# Tuning a minibinder against carbon monoxide dehydrogenase

A glutamate sits on a helix of carbon monoxide dehydrogenase from *Pararhodobacter*, with an aspartate one turn before it and a valine one turn after. Charged and nonpolar surface meet here, beside a set of strands and loops. Our binder is a helical miniprotein of 73 residues.

The target, possibly one domain of the enzyme: MEITDSRLVAASQRDVWAAVHDPEILRQAIPGCQSLIATGARMEAEVTLKIGPVKATFKGDVTFDEEHPHDSMVLQGAGKGGIAGFAKGRARVTLTPEGAGTRIDYCVDVTVGGKIAQLGARLIQGTATKLSAEFFDRLEAQLVTETPAG

The starting binder: SSNMSPEEQMLNKIFMLIMKFNKAFAAGASKEELRKLLKEMEKFAKENRSKMTDEQKKYLAARYRSKKALVDQ

Here is the predicted structure of the unmutated complex.
């Protein structure tokens, strides 16, 4: 299943790139993220999501691949949610300057199995689309909000 | 080149509104001041509706809803 979309972010390309590689920002931006521990280009995550009537906690890994600094990257991940099943994803992300901000183009390919797959492709795709949008909303909030120096 | 298209000029105006709100929020502005900035976004969206692309309208609306939720909590 594939999701292709784009969105605008009120931050420079360099700042967006740095945020996507910052584990603390990612932990706050990923919907349902319970923990995120980074070791180099690999991240171990625990994420709790509601997909229709099913609430599942996925444990797994995310890695960065095919990186062109500030311009593009591939994110790959797989997680297991016990009885609910598994999810596997690959996202190609491209950053382009647009005005004073950045345009983010992304193509996400998601494979799910187990009980989650029985919910049907339309619900799964709708959920993934919503979660992708929420991720970038939260990411942007992290970039344009600055705390005064204390 | 240094010449911005009308679409890019509009986008930068939208970014400036969002950044203005974010700076005020980070500086501890009152809820009253933040609501004034939200009304500025709403007025801008109304007055410039025909000049914005569908993507720009959707983006500004989404940002407005997100910031309003921060103020209203």
């Amino acid at each position: 299943m594939e999701i292709t979309d784009s969105r605008l972010v009120a931050a420079s390309q360099r700042d967006v790139w740095a945020a996507v590689h910052d584990p603390e920002i990612l932990r706050q931006a990923i919907p349902g993220c319970q923990s995120l521990i980074a070791t180099g280009a690999r991240m171990e995550a625990e994420v709790t999501l509601k997909i229709g009537p099913v609430k599942a906690t996925f444990k797994g890994d995310v890695t960065f691949d095919e990186e062109h600094p500030h311009d593009s990257m591939v994110l790959q991940g797989a997680g297991k949610g016990g009885i609910a099943g598994f999810a596997k994803g690959r996202a190609r992300v491209t950053l382009t300057p647009e005005g004073a901000g950045t345009r983010i183009d992304y193509c996400v390919d998601v494979t799910v199995g187990g009980k989650i797959a029985q919910l049907g492709a339309r619900l799964i795709q709708g959920t993934a689309t919503k979660l992708s949008a929420e991720f970038f909303d939260r990411l942007e909030a992290q970039l344009v909000t600055e705390t005064p120096a204390g | 080149s240094s010449n911005m298209s009308p679409e890019e000029q509009m986008l930068n105006k939208i970014f400036m509104l969002i950044m203005k709100f974010n700076k005020a929020f980070a500086a501890g502005a009152s809820k009253e001041e933040l609501r004034k900035l939200l009304k500025e976004m709403e007025k801008f969206a109304k007055e410039n509706r025909s000049k914005m692309t569908d993507e720009q309208k959707k983006y500004l609306a989404a940002r407005y809803r997100s910031k309003k939720a921060l103020v209203d909590q």

That glutamate is the target's E140, between D137 and V144. Every structure and outcome below is computed, and none has been confirmed by experiment. Each step mutates the best design so far, beginning with a binder that cannot be placed reliably on the target.

## Step 1: Y59->V

Replacing Y59 on binder helix 3 with valine gives a poorer predicted binder. Valine is smaller and less suited to a helix, but neither version docks convincingly, so no contact explains the loss.

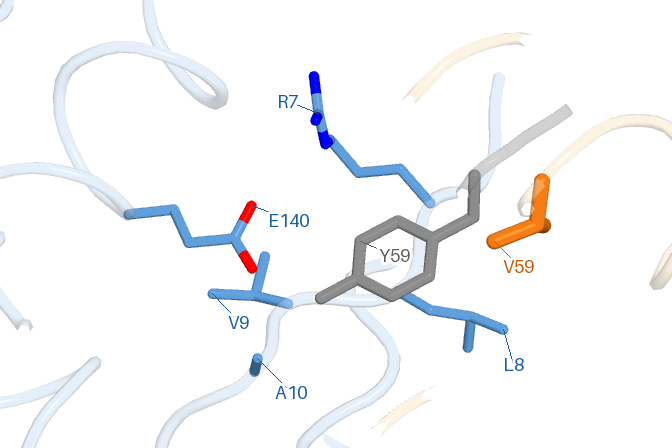
Y59->V, with the old side chain in gray, the new one in orange, and target residues R7, L8, V9, A10 and E140 in blue. Here and below, any dashes link polar atoms that lie close in one sampled model; the discussion ignores those that don't recur across predictions.

## Step 2: L11->Y

On binder helix 1, L11->Y ranks lower than the start. A larger aromatic side chain with a hydroxyl replaces leucine, and the binder's placement stays uncertain.

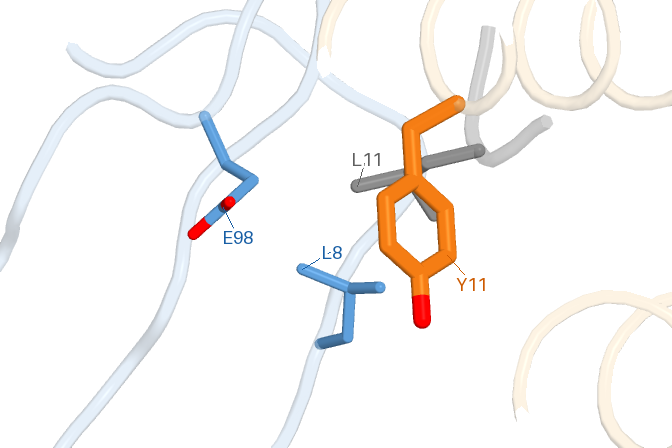
L11->Y beside target residues L8 and E98.

## Step 3: N12->F

One position along, N12->F is a predicted loss. Trading a polar amide for a hydrophobic ring produces no dependable interface.

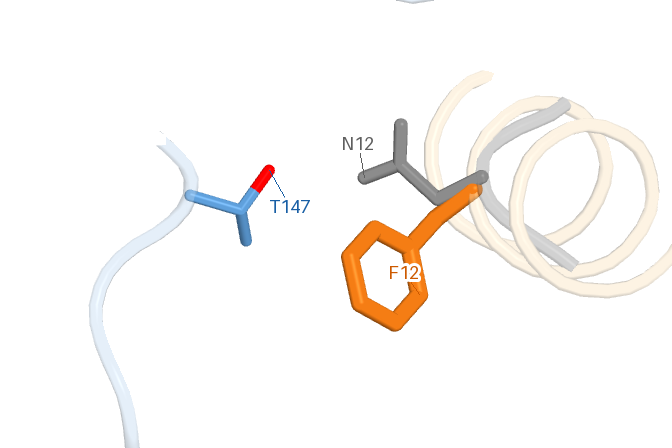
N12->F near target T147, with the old binder overlaid on the new pose.

## Step 4: N22->S and Y59->G

Pairing N22->S on helix 1 with Y59->G on helix 3 lowers the ranking. Glycine may loosen its helix, but without trustworthy contacts the blame cannot be divided.

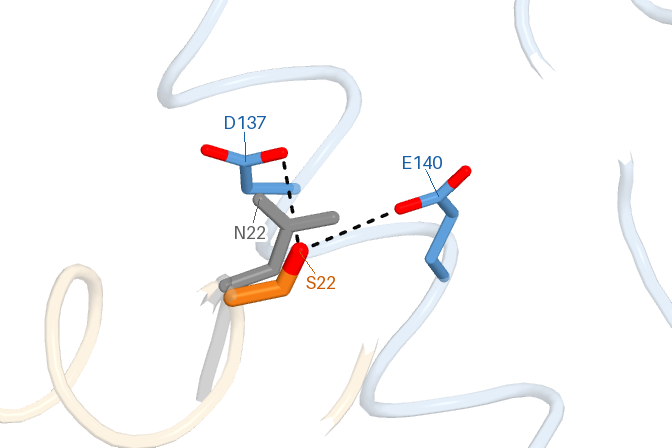
N22->S near target D137 and E140, with the old binder overlaid on the new pose.

## Step 5: L11->Q

The L11->Q variant is expected to be a weaker binder than the start. Glutamine makes this position polar, and where the binder sits remains unresolved.

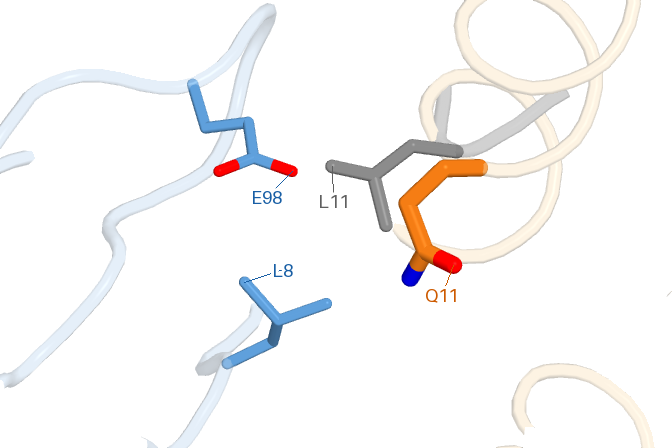
L11->Q shown with the target's L8 and E98.

## Step 6: L11->N

With the shorter amide, L11->N, the design ranks lower. Asparagine favors helices less than leucine does, a possible cause that the uncertain complex cannot confirm.

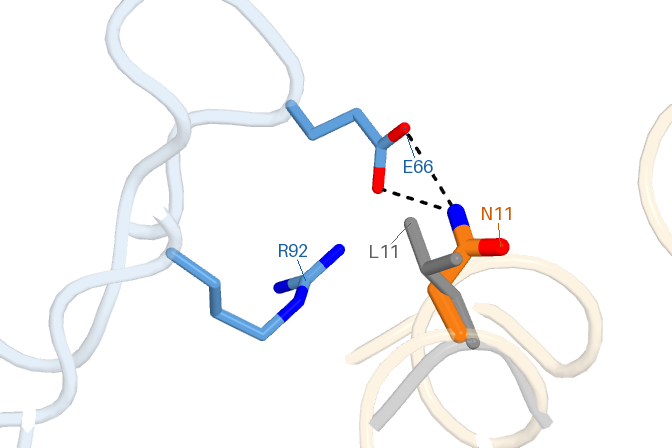
L11->N near target E66 and R92, with the old binder superposed on the new pose.

## Step 7: N22->F

Putting phenylalanine at binder position 22 brings a predicted loss. Hydrophobic bulk here does not settle the binder onto a site.

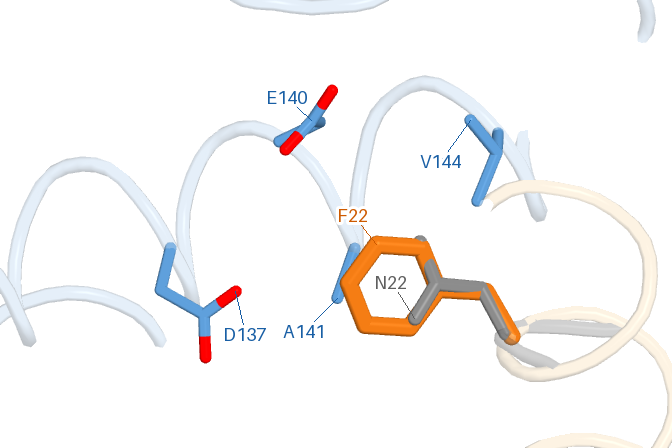
N22->F near target D137, E140, A141 and V144, with the old binder superposed on the new pose.

## Step 8: M19->I

M19->I on helix 1 leaves the ranking about level and is not kept. One nonpolar side chain replaces another, with the docking still in doubt.

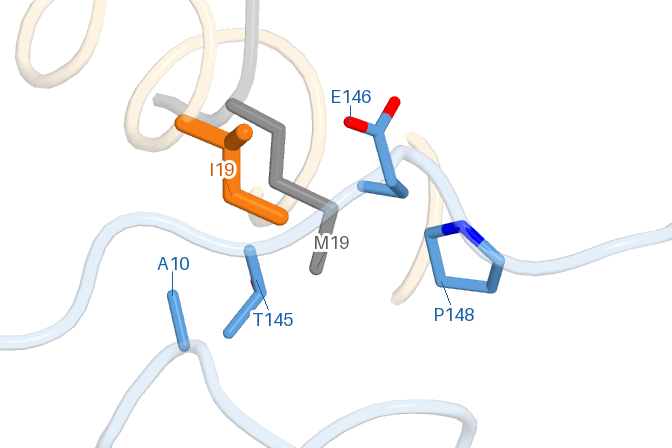
M19->I with target residues A10, T145, E146 and P148.

## Step 9: L11->K

Adding a positive charge through L11->K makes a poorer predicted binder. Leucine outranks aromatic, amide and charged replacements, though no reliable contacts show why.

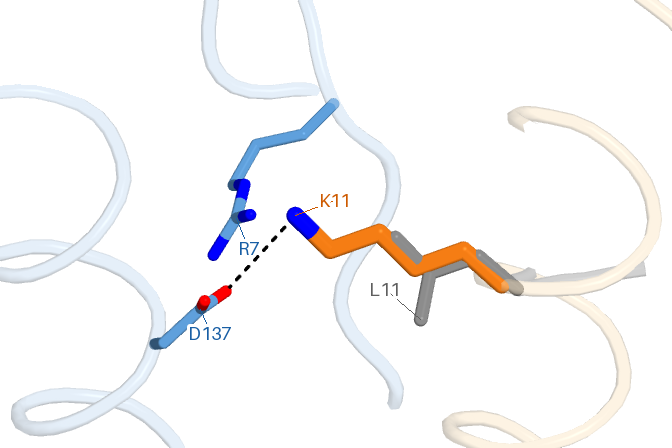
L11->K near target R7 and D137, with the old binder overlaid on the new pose.

## Step 10: N22->S

On its own, N22->S ranks lower. The small hydroxyl side chain is therefore unfavorable even without the glycine of step 4, and it yields no clear binding geometry.

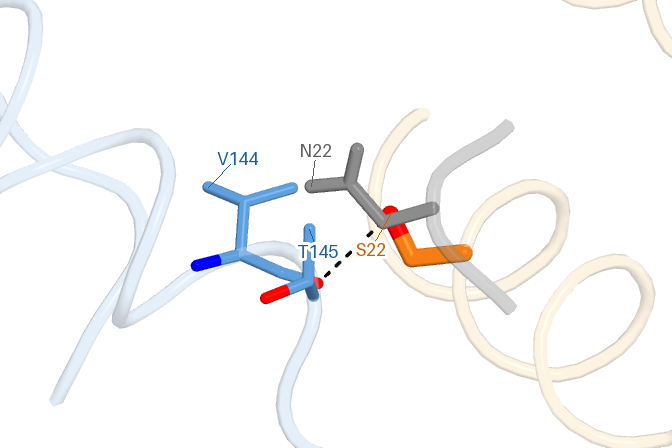
N22->S beside the target's V144 and T145.

## Step 11: Y59->N

Y59->N is a predicted loss. Asparagine keeps the ability to form hydrogen bonds but gives up the ring, and the complex is too uncertain to interpret.

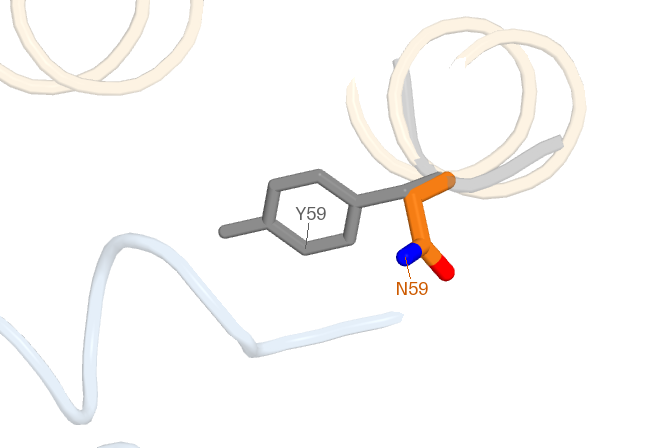
Y59->N, with the old binder overlaid on the new pose and no target residue near enough to draw.

## Step 12: E55->D and Y59->W

Together, E55->D and Y59->W on helix 3 are expected to weaken binding. A shorter acid and a larger ring establish no credible interface, and the start remains the best design so far.

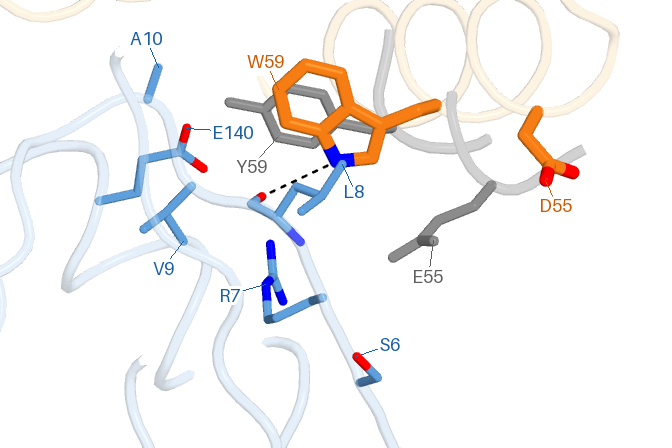
Y59->W and E55->D with target residues S6 through A10 and E140.

## Step 13: N22->R

N22->R ranks far higher and becomes the best design so far. The binder now has a well-defined position. Its R22 forms a salt bridge with target E140, donates a hydrogen bond to the backbone of A10, and lies against L143, V144 and T145.

Arginine seems suited to this mixed surface because its long stem can cover nonpolar groups while its charged tip reaches the acid. Neither serine nor phenylalanine offers that combination.

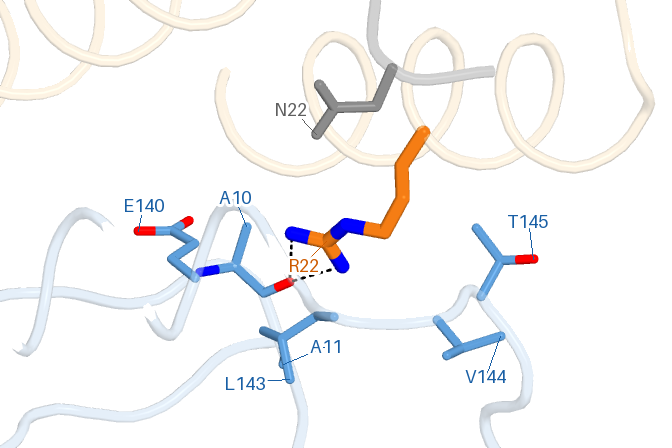
N22->R among target residues A10, A11, E140, L143, V144 and T145.

## Step 14: E55->L

E55->L causes a large predicted loss and is dropped. Binder E55 rests against target L8 and forms a salt bridge with R103. Leucine touches S6, R7, L8 and R103 on the strands but cannot pair charges.

Elsewhere, binder K58 gains a salt bridge with target D5 and a hydrogen bond to the S6 backbone. On helix 1, however, N12 leaves target G99, I18 and M19 leave target A10, and E7 approaches the like-charged target E98. These costs, with the broken bridge, plausibly outweigh the gains.

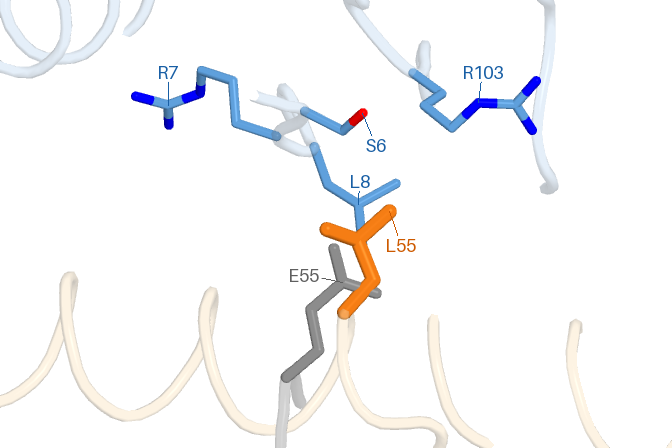
E55->L with target residues S6, R7, L8 and R103.

## Step 15: F15->T

Shrinking F15 to threonine gives a far poorer predicted binder. This helix 1 ring covers target V9, A10, A100 and G101, and without it the binder has no dependable placement. Those small residues probably let a broad ring lie close, over an area threonine cannot span.

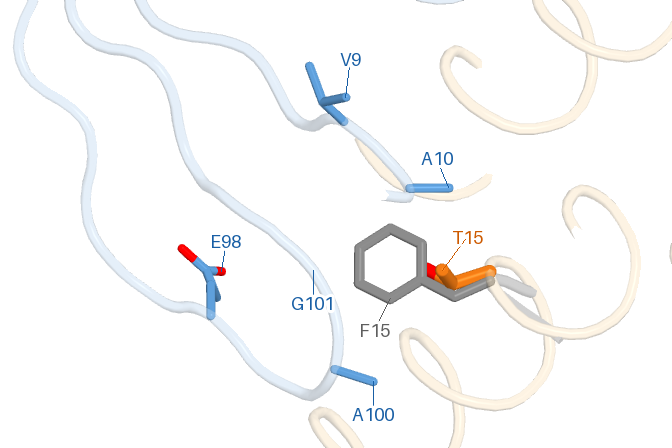
F15->T near target V9, A10, E98, A100 and G101, with the variant overlaid on the earlier design's pose.

## Step 16: M19->K and E55->L

Combining M19->K with E55->L is a predicted gain, and both mutations carry forward. Binder M19 lies against target A10, whereas K19 only grazes E146. L55 again exchanges the R103 salt bridge for contact with S6, R7, L8 and R103. Binder K58 pairs with target D5, and binder E7 nears target E98.

Binder R22 moves its backbone hydrogen bond from target A10 to V144 and leaves L143, while binder I18 loses A10. Only K19 separates this design from step 14, so lysine helps when L55 is present. Its faint contact hardly explains the reversal, although binder N12 staying on target G99 this time may contribute.

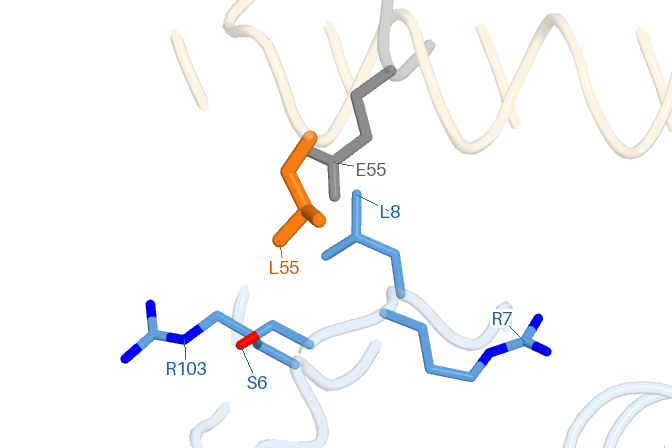
E55->L beside the target's S6, R7, L8 and R103.

## Step 17: L11->Q and Y59->F

With L11->Q and Y59->F, the design ranks far lower, and its docking becomes uncertain. In the best design so far, binder L11 contacts target L8 and E98, while Y59 touches L8 and E140 and hydrogen bonds to the latter. Glutamine makes a nonpolar contact residue polar, and phenylalanine removes the bonding hydroxyl. Either or both could be responsible, and neither is kept.

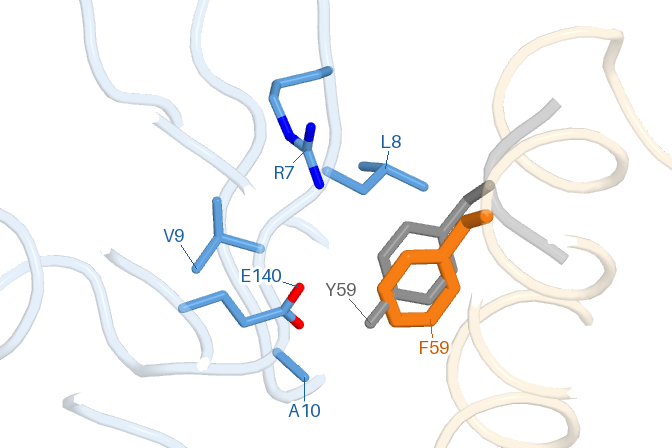
Y59->F with target residues R7, L8, V9, A10 and E140.

## Step 18: L11->F

The L11->F variant is expected to be a much weaker binder. Leucine's fit against target L8 and E98 gives way to an unresolved complex. Since phenylalanine is also hydrophobic, size and shape probably matter here.

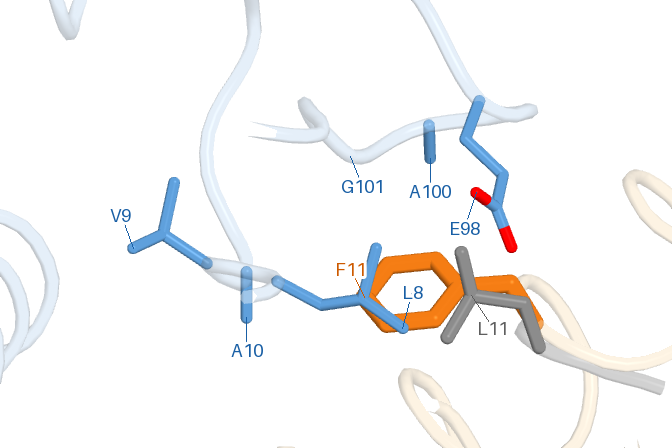
L11->F among target residues L8, V9, A10, E98, A100 and G101.

## Step 19: R63->F

R63->F on helix 3 makes a better predicted binder and is kept. Binder R63 forms salt bridges with target D137 and E140 but sits near the positive R7. Phenylalanine merely brushes the two acids.

Binder K19 now settles against target A10 and V144. Meanwhile, binder R22 and K58 lose their hydrogen bonds to the backbones of V144 and S6, respectively, and L55 leaves target R7. Relief of crowded positive charge may explain the gain, but R22 now approaches R7 itself, so the contacts give only a partial answer.

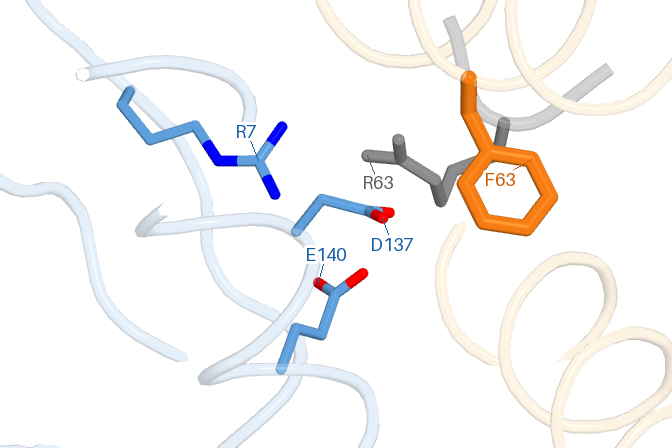
R63->F with target residues R7, D137 and E140.

## The resulting design

The best design overall comes from step 19 and carries M19->K, N22->R, E55->L and R63->F. It ranks far higher than the start and has a confidently predicted interface.

Its sequence: SSNMSPEEQMLNKIFMLIKKFRKAFAAGASKEELRKLLKEMEKFAKENRSKMTDLQKKYLAAFYRSKKALVDQ

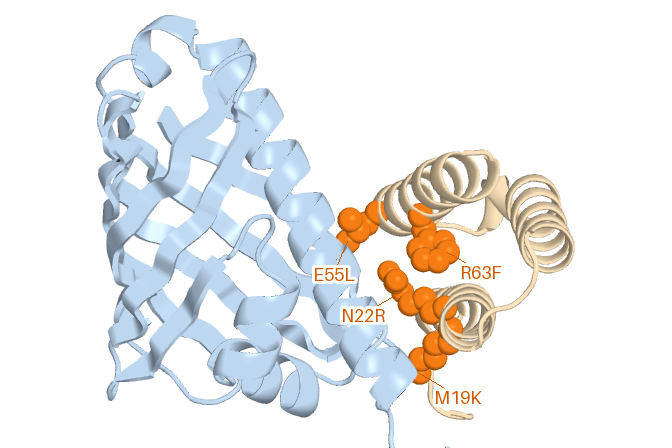
The whole final complex, with the target in pale blue, the binder in pale orange, and side chains that differ from the start as orange spheres.

## What this target wants from a binder

The predictions favor arginine at binder position 22 above all. In the final model it pairs with target D137 and E140, hydrogen bonds to the D137 backbone, and lies along A141 and V144. On the same binder helix, they favor a broad ring at 15 over the small residues around target A10 and A100, and leucine at 11 against L8 and E98. Binder N12 adds a hydrogen bond to the A100 backbone.

On helix 3, the preferred residue at 59 is tyrosine, with its ring against target R7 and L8 and a hydrogen bond to E140. Binder K58 and K67 pair with target D5 and D137, though neither is varied here. Phenylalanine outranks arginine at 63, so a salt bridge is not automatically a predicted advantage.

The predictions argue against threonine at 15, polar or aromatic replacements at 11, serine or phenylalanine at 22, and smaller side chains at 59. Leucine at 55 depends on its company: it is a large predicted loss alone, but part of a predicted gain alongside lysine at 19.